The target is a YciE/YciF family protein from Deinococcus, and the sequence used here may be a single domain of it. The binding site spans several helices and an adjoining loop, and the starting design is a minibinder of 73 residues.

Target sequence: MSFNQNGKGLHSQSQGFEKAFLDQLQDVYDAETQLLTALPKMQQAATSQELKQLFQQHLEQTRQQKERLEQVFQAIGQPAQAKTCPAMRGLIKEAEEIIQEEGRDPEVLDAALIGAAQKVEHYEIATYGTLRTWAEVLGHQEAVASLEATLSEEKQADQLLTSAAESNINRRAANS

Starting binder sequence: MTLEELVRRVLALFEAGEEDSPEAKELLAKIKAIMIDIYDIFQAYLNDPNPEENYDWLEDQADTLLEMYRKNQ

This is the structural model for those sequences.
Amino acid sequence: MSFNQNGKGLHSQSQGFEKAFLDQLQDVYDAETQLLTALPKMQQAATSQELKQLFQQHLEQTRQQKERLEQVFQAIGQPAQAKTCPAMRGLIKEAEEIIQEEGRDPEVLDAALIGAAQKVEHYEIATYGTLRTWAEVLGHQEAVASLEATLSEEKQADQLLTSAAESNINRRAANS
Amino acid sequence: MTLEELVRRVLALFEAGEEDSPEAKELLAKIKAIMIDIYDIFQAYLNDPNPEENYDWLEDQADTLLEMYRKNQ
């Protein structure tokens, strides 16, 4: 049986899912671009040297991850085009509010910045996990490898942020 | 035209509703050749199926990327 039973051809089903995949790629491509602007601001605002180094490392990874997405677009035969990602815009606006709040102790600021950064990491973990699984089903095998690499990097970045918080930063914030 | 002048002119064209003009397209191609990240934020604005007061956000992102560009010169 070569066709589904609802009267639509396999091409029609695949075309709709391909569009959903492309839309989500364009969304996360914009999210990576937005992070290129947000991460330097967070790095500059952080007071802990460990946290500053984590934000700098994340900025370098984000550049590479954006370039990796460009390769994914090429692999699926589509131009690399961004669509505004409202979710990332909201997360970044929250991070900017944290940076701009007057009178906040530096250790409280660092703890809050970790929280904002982990929200970003979990957006990316969810998004890249979804994209990887969809790429597998759609047969985009080159894309699967690239998306998996980014997913692994984001999980590691989240673990590093947790380690930074638990080692010292949250205790310092509580004693401010 | 410097990158800043190109970006400022494109922002003005977008604010005026002239994003599809030959001038906007020509200037965007020049921006892409100099700094793709700035080009990409303009493309995200153009491709948003539901733009919601995004102009101020666009301008803020462009200003930030221009500052990053200057620091790398």
């Amino acid at each position: 049986m070569s066709f589904n039973q609802n009267g639509k051809g396999l091409h029609s089903q695949s075309q709709g899912f391909e569009k959903a995949f492309l839309d989500q790629l364009q969304d996360v491509y914009d999210a990576e671009t937005q992070l290129l602007t947000a991460l330097p601001k967070m790095q500059q605002a952080a007071t802990s040297q460990e946290l500053k180094q984590l934000f700098q490392q994340h900025l370098e990874q984000t550049r590479q991850q954006k370039e990796r997405l460009e390769q994914v677009f090429q692999a699926i035969g589509q131009p690399a085009q961004a669509k505004t990602c409202p979710a990332m815009r909201g997360l970044i606006k929250e991070a900017e509010e944290i940076i701009q709040e007057e009178g906040r102790d530096p250790e409280v600021l660092d703890a809050a910045l970790i929280g904002a950064a982990q929200k970003v990491e979990h957006y990316e973990i969810a998004t890249y996990g979804t994209l990887r699984t969809w790429a597998e089903v759609l047969g985009h095998q080159e894309a699967v490898a690239s998306l998996e690499a980014t997913l692994s990097e984001e999980k590691q970045a989240d673990q590093l942020l947790t380690s930074a918080a638990e080692s010292n930063i949250n205790r310092r914030a509580a004693n401010s | 035209m410097t990158l800043e002048e190109l970006v400022r002119r494109v922002l003005a064209l977008f604010e005026a509703g002239e994003e599809d003009s030959p001038e906007a397209k020509e200037l965007l191609a020049k921006i892409k050749a100099i700094m793709i990240d700035i080009y990409d934020i303009f493309q995200a604005y153009l491709n948003d199926p539901n733009p919601e007061e995004n102009y101020d956000w666009l301008e803020d992102q462009a200003d930030t990327l221009l500052e990053m560009y200057r620091k790398n010169q």

Helix 3 of the binder brings acidic side chains to target R63 and K66, and meets the target loop at A82 to T84. Helix 4 lies against target Q34, T37, P40, K41, R89 and I92. All structures and binding outcomes here are computed predictions, with no experimental measurements behind them. Each mutant is made from, and compared with, the best design so far, called the baseline. Changes always refer to binder residues.

## Mutant 1: A44M/N54S/L65D

Binder A44 sits against target D30, A82 and K83, and its backbone hydrogen-bonds to target T84. N54 hydrogen-bonds to target R89, and L65 touches target T37. A44M/N54S/L65D is predicted to be severely damaging, and no reliable complex emerges. Methionine may crowd the target loop, and aspartate may suit a nonpolar contact poorly, but their effects cannot be separated.

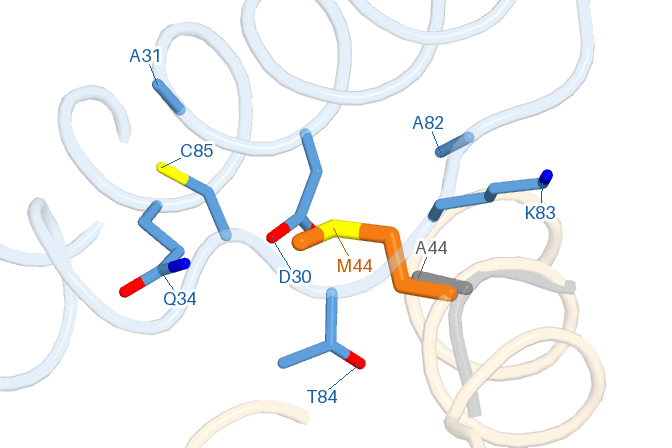
A44M is overlaid on the earlier pose near target D30, A82, K83 and T84, with the old side chain gray, the new one orange and target residues blue. The close-ups each come from a single predicted structure, whose polar contacts are dashed; the text follows the consensus of the predictions, so the two can differ.

## Mutant 2: D40E/A44V/W57E/L65I

These changes involve D40, which hydrogen-bonds to target Y29 and pairs with target K66, and W57, which rests on target Q34, R89 and I92. They also alter A44 at the target loop and L65 at target T37. The prediction is strongly damaging, with the binder's placement unresolved. Loss of the aromatic ring and added bulk at position 44 are both plausible causes.

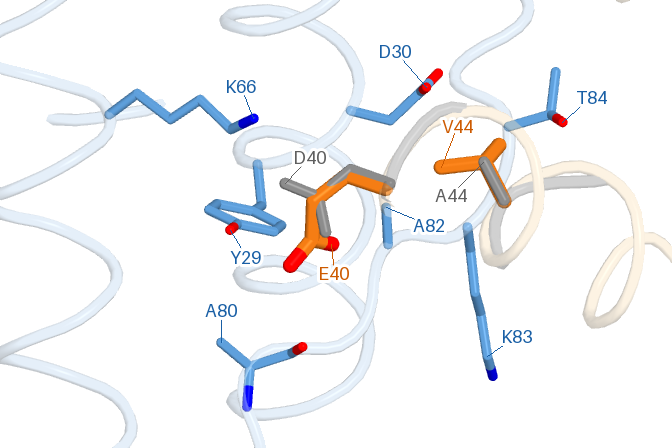
D40E and A44V are overlaid on the earlier pose near target Y29, K66, A82 and T84.

## Mutant 3: T64Y

T64Y replaces a small helix 4 residue lying against target T37 and K41. This change alone is predicted to be highly damaging. No dependable structure results, but the outcome suggests that there is too little room for a tyrosine ring.

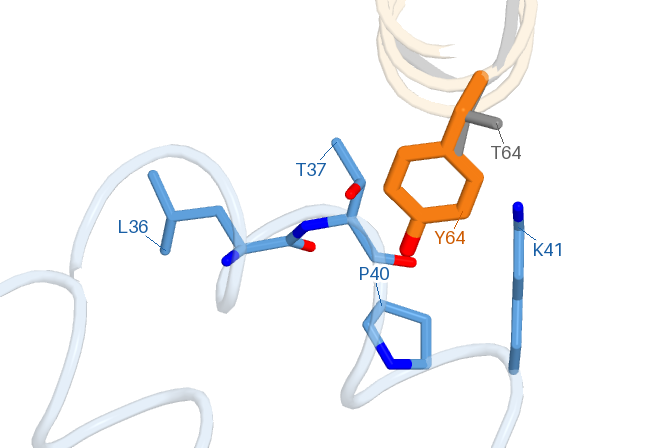
T64Y is overlaid on the earlier pose beside target L36, T37, P40 and K41.

## Mutant 4: D48E

D48, in the loop after binder helix 3, touches target T84. D48E keeps its charge and adds one methylene group. The change is predicted to be severely damaging, and the binder cannot be placed with confidence. The original contact does not explain so large an effect.

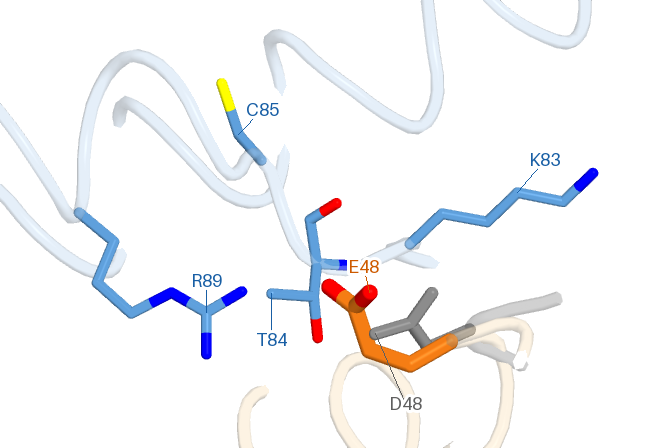
D48E is overlaid on the earlier pose near target K83, T84 and R89.

## Mutant 5: V10A

V10A shortens a helix 1 side chain that has no persistent contact with the target. It is predicted to be tolerated, with essentially no effect, and the baseline keeps valine. Alanine makes no lasting contact either, which probably explains the neutral result.

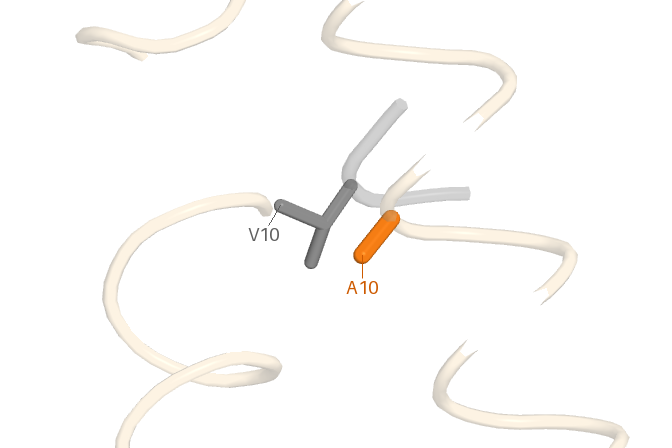
V10A is shown with no target residue near enough to draw.

## Mutant 6: W57F

W57F puts a smaller aromatic ring where tryptophan meets target Q34, R89 and I92. The change is predicted to be advantageous and enters the baseline. F57 still touches target Q34 and R89, but not I92. Also lost are the hydrogen bond from N54 to target R89 and the contacts of T64 and M68 with target K41 and P40, respectively. The smaller ring may settle more easily, although the contacts themselves do not account for the gain.

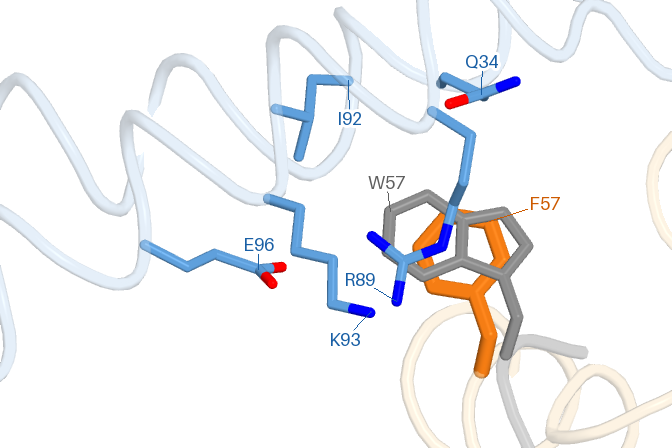
W57F is shown among target Q34, R89, I92 and K93.

## Mutant 7: D37Y/D48T/F57D/L65Y

Binder D37 forms salt bridges with target R63 and K66 and touches target L36. D48 meets target T84, F57 meets target Q34 and R89, and L65 meets target T37. Replacing all four is predicted to be very damaging and leaves no credible binding arrangement. Removing both the salt bridges and the ring at position 57 probably undermines the two interface helices together.

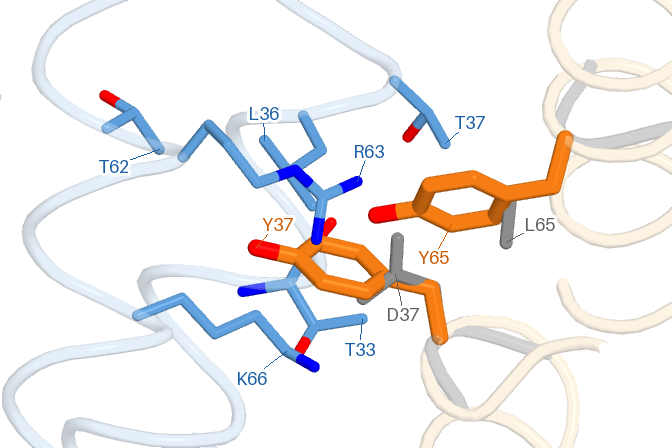
D37Y and L65Y are overlaid on the earlier pose near target L36, T37, R63 and K66.

## Mutant 8: D37E/D40S/F57Y/D60I

Three aspartates change here: D37, paired with target R63 and K66; D40, with target K66; and D60, with target K41. F57, against target Q34 and R89, gains a hydroxyl. A strongly damaging effect is predicted, and the complex is uncertain. Disrupted charge pairing is a reasonable explanation, though no one change can be blamed.

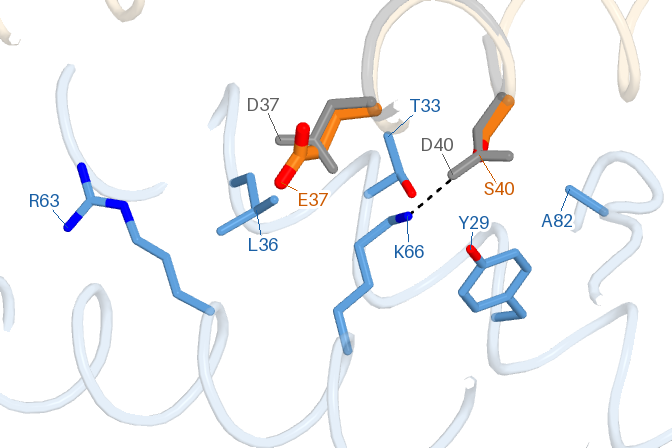
D40S and D37E are shown near target Y29, R63 and K66.

## Mutant 9: D40E/Y45D/E53S/F57L

Binder D40 engages target Y29 and K66, and F57 lies on target Q34 and R89. Y45 only grazes target T84, while loop residue E53 has no stable partner. The combined changes are predicted to be severely damaging, with no trustworthy pose. Glutamate may overreach the partners of position 40, and leucine may substitute poorly for a flat ring.

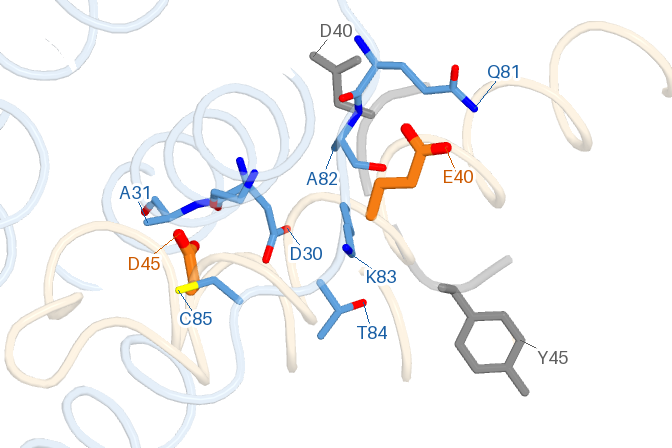
D40E and Y45D are overlaid on the earlier pose near target D30, A82, K83 and T84.

## Mutant 10: A44G/N47E/F57Q

The backbone of A44 hydrogen-bonds to target T84, N47 bonds to the backbone of target A82, and F57 contacts target Q34 and R89. A44G/N47E/F57Q is predicted to be heavily damaging, and its contacts cannot be assigned. The cost may come from losing the ring or the asparagine amide, so glycine need not be responsible.

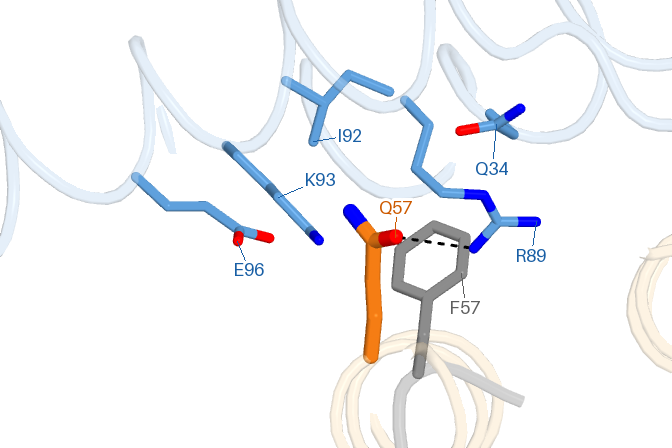
F57Q is shown beside target Q34, R89 and I92.

## Mutant 11: I36P/Y39F/L65F

In helix 3, I36 brushes target Y29, K66 and E70, while Y39 makes no sustained contact. In helix 4, L65 touches only target T37. I36P/Y39F/L65F is predicted to be advantageous, and all three changes are carried forward.

F65 now covers target T33, L36 and T37, whereas P36 and F39 have no steady partners. Binder Q43 also gains contact with target Q81 and a hydrogen bond to the backbone of target A82. A broad ring should suit this patch of leucine and threonine methyl groups, but the other changes may contribute by adjusting helix 3.

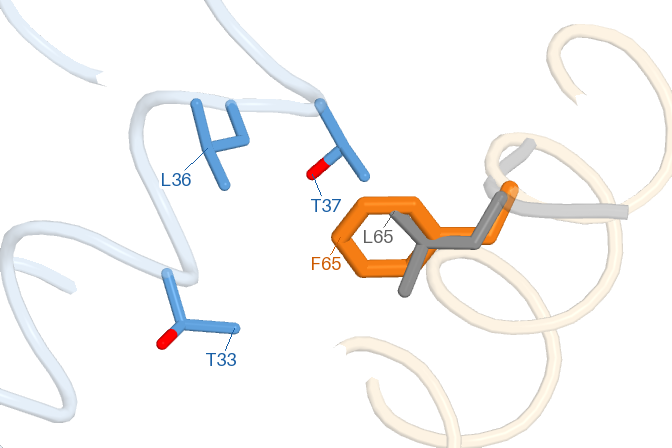
L65F is shown against target T33, L36 and T37.

## Mutant 12: D37Q/F57Y/Q61D

This mutant neutralizes D37, the partner of target R63 and K66, and adds a hydroxyl to F57 beside target Q34 and R89. It also puts a charge at Q61, which lightly touches target T33, Q34 and T37. The predicted effect is severely damaging, and no convincing complex forms. Lost salt bridges are a likely factor, although tyrosine at position 57 could also be unfavorable.

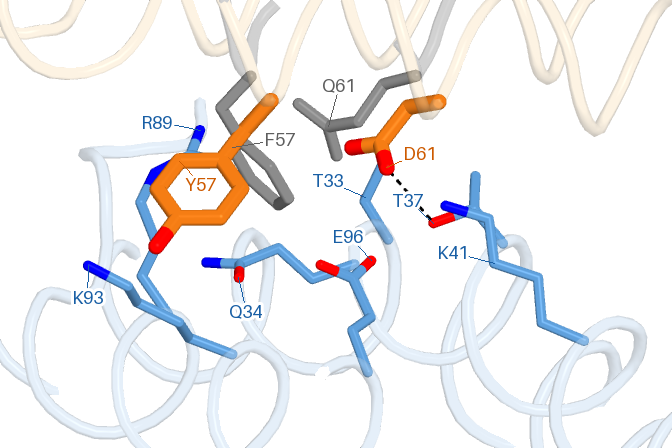
F57Y and Q61D are shown near target Q34, T37 and R89.

## Mutant 13: D40H/I41L/A44G/Y55L

Binder D40 bonds with target Y29 and K66 but also lies near the like charge of target E70. I41 skims target T33, A44 touches target A82 and hydrogen-bonds to target T84, and loop residue Y55 has no lasting contact. D40H/I41L/A44G/Y55L is predicted to be strongly advantageous and becomes the baseline.

H40 both hydrogen-bonds to and packs against target Y29 and K66, without the repulsion from target E70. G44 adds a backbone-to-backbone hydrogen bond with target T84, while L41 remains marginal and L55 unengaged. Elsewhere, the Y45 backbone bonds to target T84, D48 forms a salt bridge with target R89, and E52 rests against that arginine. F57 loses contact with target Q34. Histidine plausibly relieves a charge conflict while glycine lets the target loop approach more closely, but neither is tested alone.

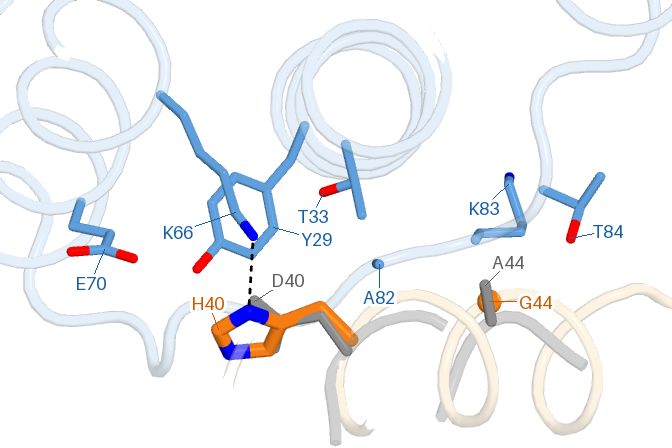
D40H and A44G are shown with target Y29, K66, E70 and T84.

## Mutant 14: Q43E/E52L/F57L/F65N

In the baseline, Q43 meets target Q81 and A82, and E52 forms salt bridges with target R89 and K93. F57 lies on target R89, I92 and K93, and F65 on target T33, L36 and T37. Changing these four is predicted to be highly damaging, leaving the binding mode undefined. The loss of two rings and an acidic partner probably removes too much of the interface.

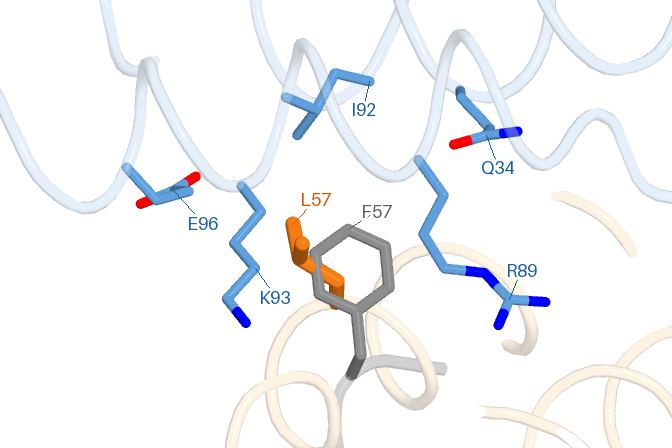
F57L is shown near target R89, I92 and K93.

## Mutant 15: Q43E/N47H/D48E/F65N

Binder Q43, N47 and D48 line the target loop from Q81 to T84, while F65 covers target T33, L36 and T37. Together, their replacements are predicted to be very damaging.

E43 and E48 preserve the earlier contacts, but H47 loses the hydrogen bond to target A82, and N65 exchanges the ring's packing for a hydrogen bond to target T37. E52 also parts from target R89 and K93. These losses apparently outweigh new contacts of L41 with target T33 and Q34, and of N54 with target R89.

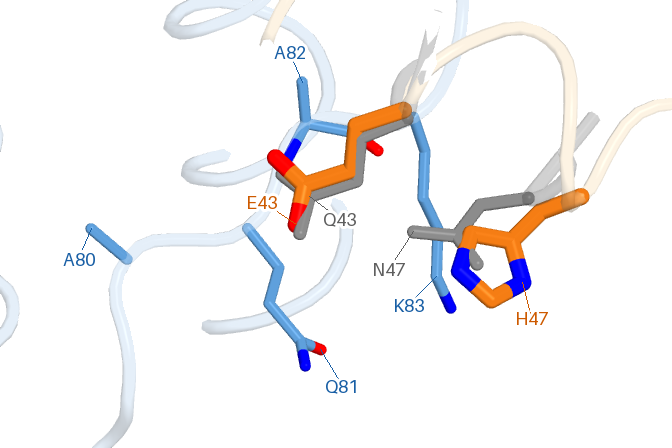
Q43E and N47H are shown along target A80, Q81, A82 and K83.

## Mutant 16: N47T/F57V/D60K/F65K

Lysines replace D60, which pairs with target K41 near target E96, and F65, on the patch around target L36. The other changes affect N47, bonded to target A82, and F57, against target R89, I92 and K93. The prediction is severely damaging, with no reliable placement. Repulsion from target K41 may compound the loss of both rings.

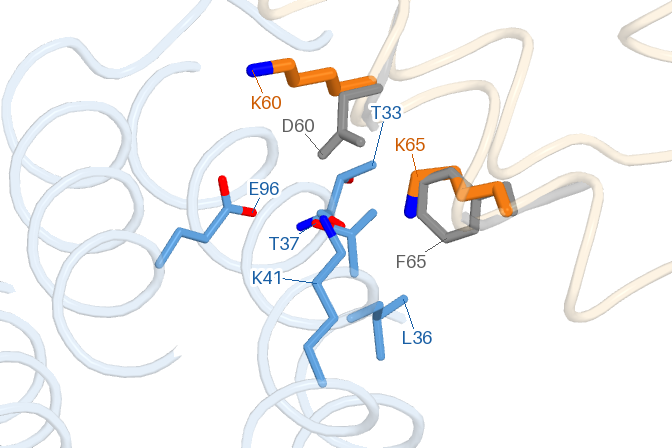
F65K and D60K are overlaid on the earlier pose near target L36, T37, K41 and E96.

## Mutant 17: D48S/Q61Y/F65M

Binder D48 touches target T84 and pairs with target R89. Q61 hydrogen-bonds to target Q34 and touches target T37, and F65 spans target T33, L36 and T37. D48S/Q61Y/F65M is predicted to be strongly damaging.

S48 hydrogen-bonds to target T84, Y61 reaches target I92, and M65 loses target T33. L41 and T64 gain interactions with target T33 and K41, respectively, but the salt bridges from positions 48 and 52 disappear. The added contacts seem a poor trade for that charge pairing.

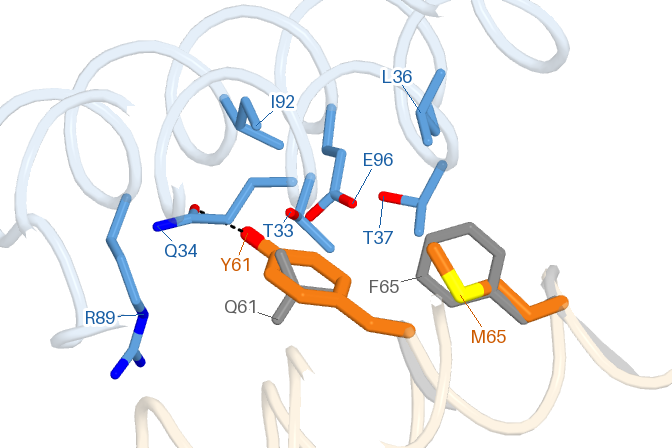
Q61Y and F65M are shown near target T33, Q34, L36, T37 and I92.

## What the predictions favor

The best design overall is mutant 13, which carries I36P/Y39F/D40H/I41L/A44G/Y55L/W57F/L65F. This set is predicted to be highly advantageous relative to the start, and its interface is modelled with confidence.

Final binder sequence: MTLEELVRRVLALFEAGEEDSPEAKELLAKIKAIMPDIFHLFQGYLNDPNPEENLDFLEDQADTFLEMYRKNQ

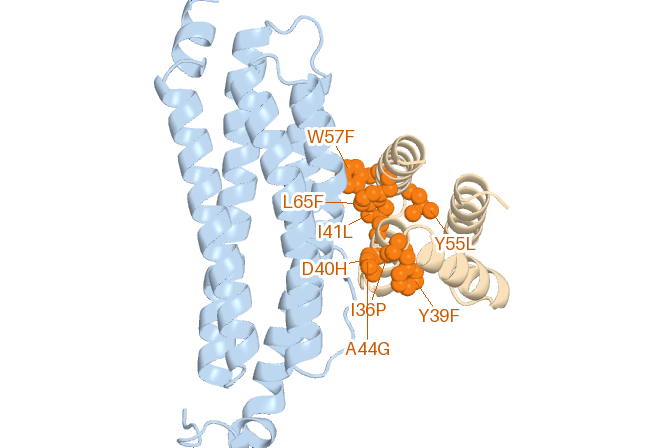
The final complex shows the target in pale blue and the binder in pale orange, with side chains that differ from the start as orange spheres.

Along binder helix 3, the predictions favor aspartate at 37 for target R63 and K66, and histidine at 40 for target Y29 and K66. Amides at 43 and 47 and glycine at 44 suit hydrogen bonding to the backbone of the target loop. In the following binder loop, D48 complements target R89, and E52 complements target R89 and K93. Along helix 4, phenylalanine is favored at 57, against target R89, I92 and K93, and at 65, over target T33, L36 and T37. Between them, D60 pairs with target K41, Q61 bonds to target Q34, and a compact T64 rests on target T37 and K41.

The predictions argue against tyrosine at 64 and glutamate at 48, each damaging alone in the starting design. Less directly, because those changes come in groups, they also argue against enlarging residue 44, removing the acids at 37, 48, 52 and 60, and replacing the rings at 57 and 65 with aliphatic, polar or charged side chains.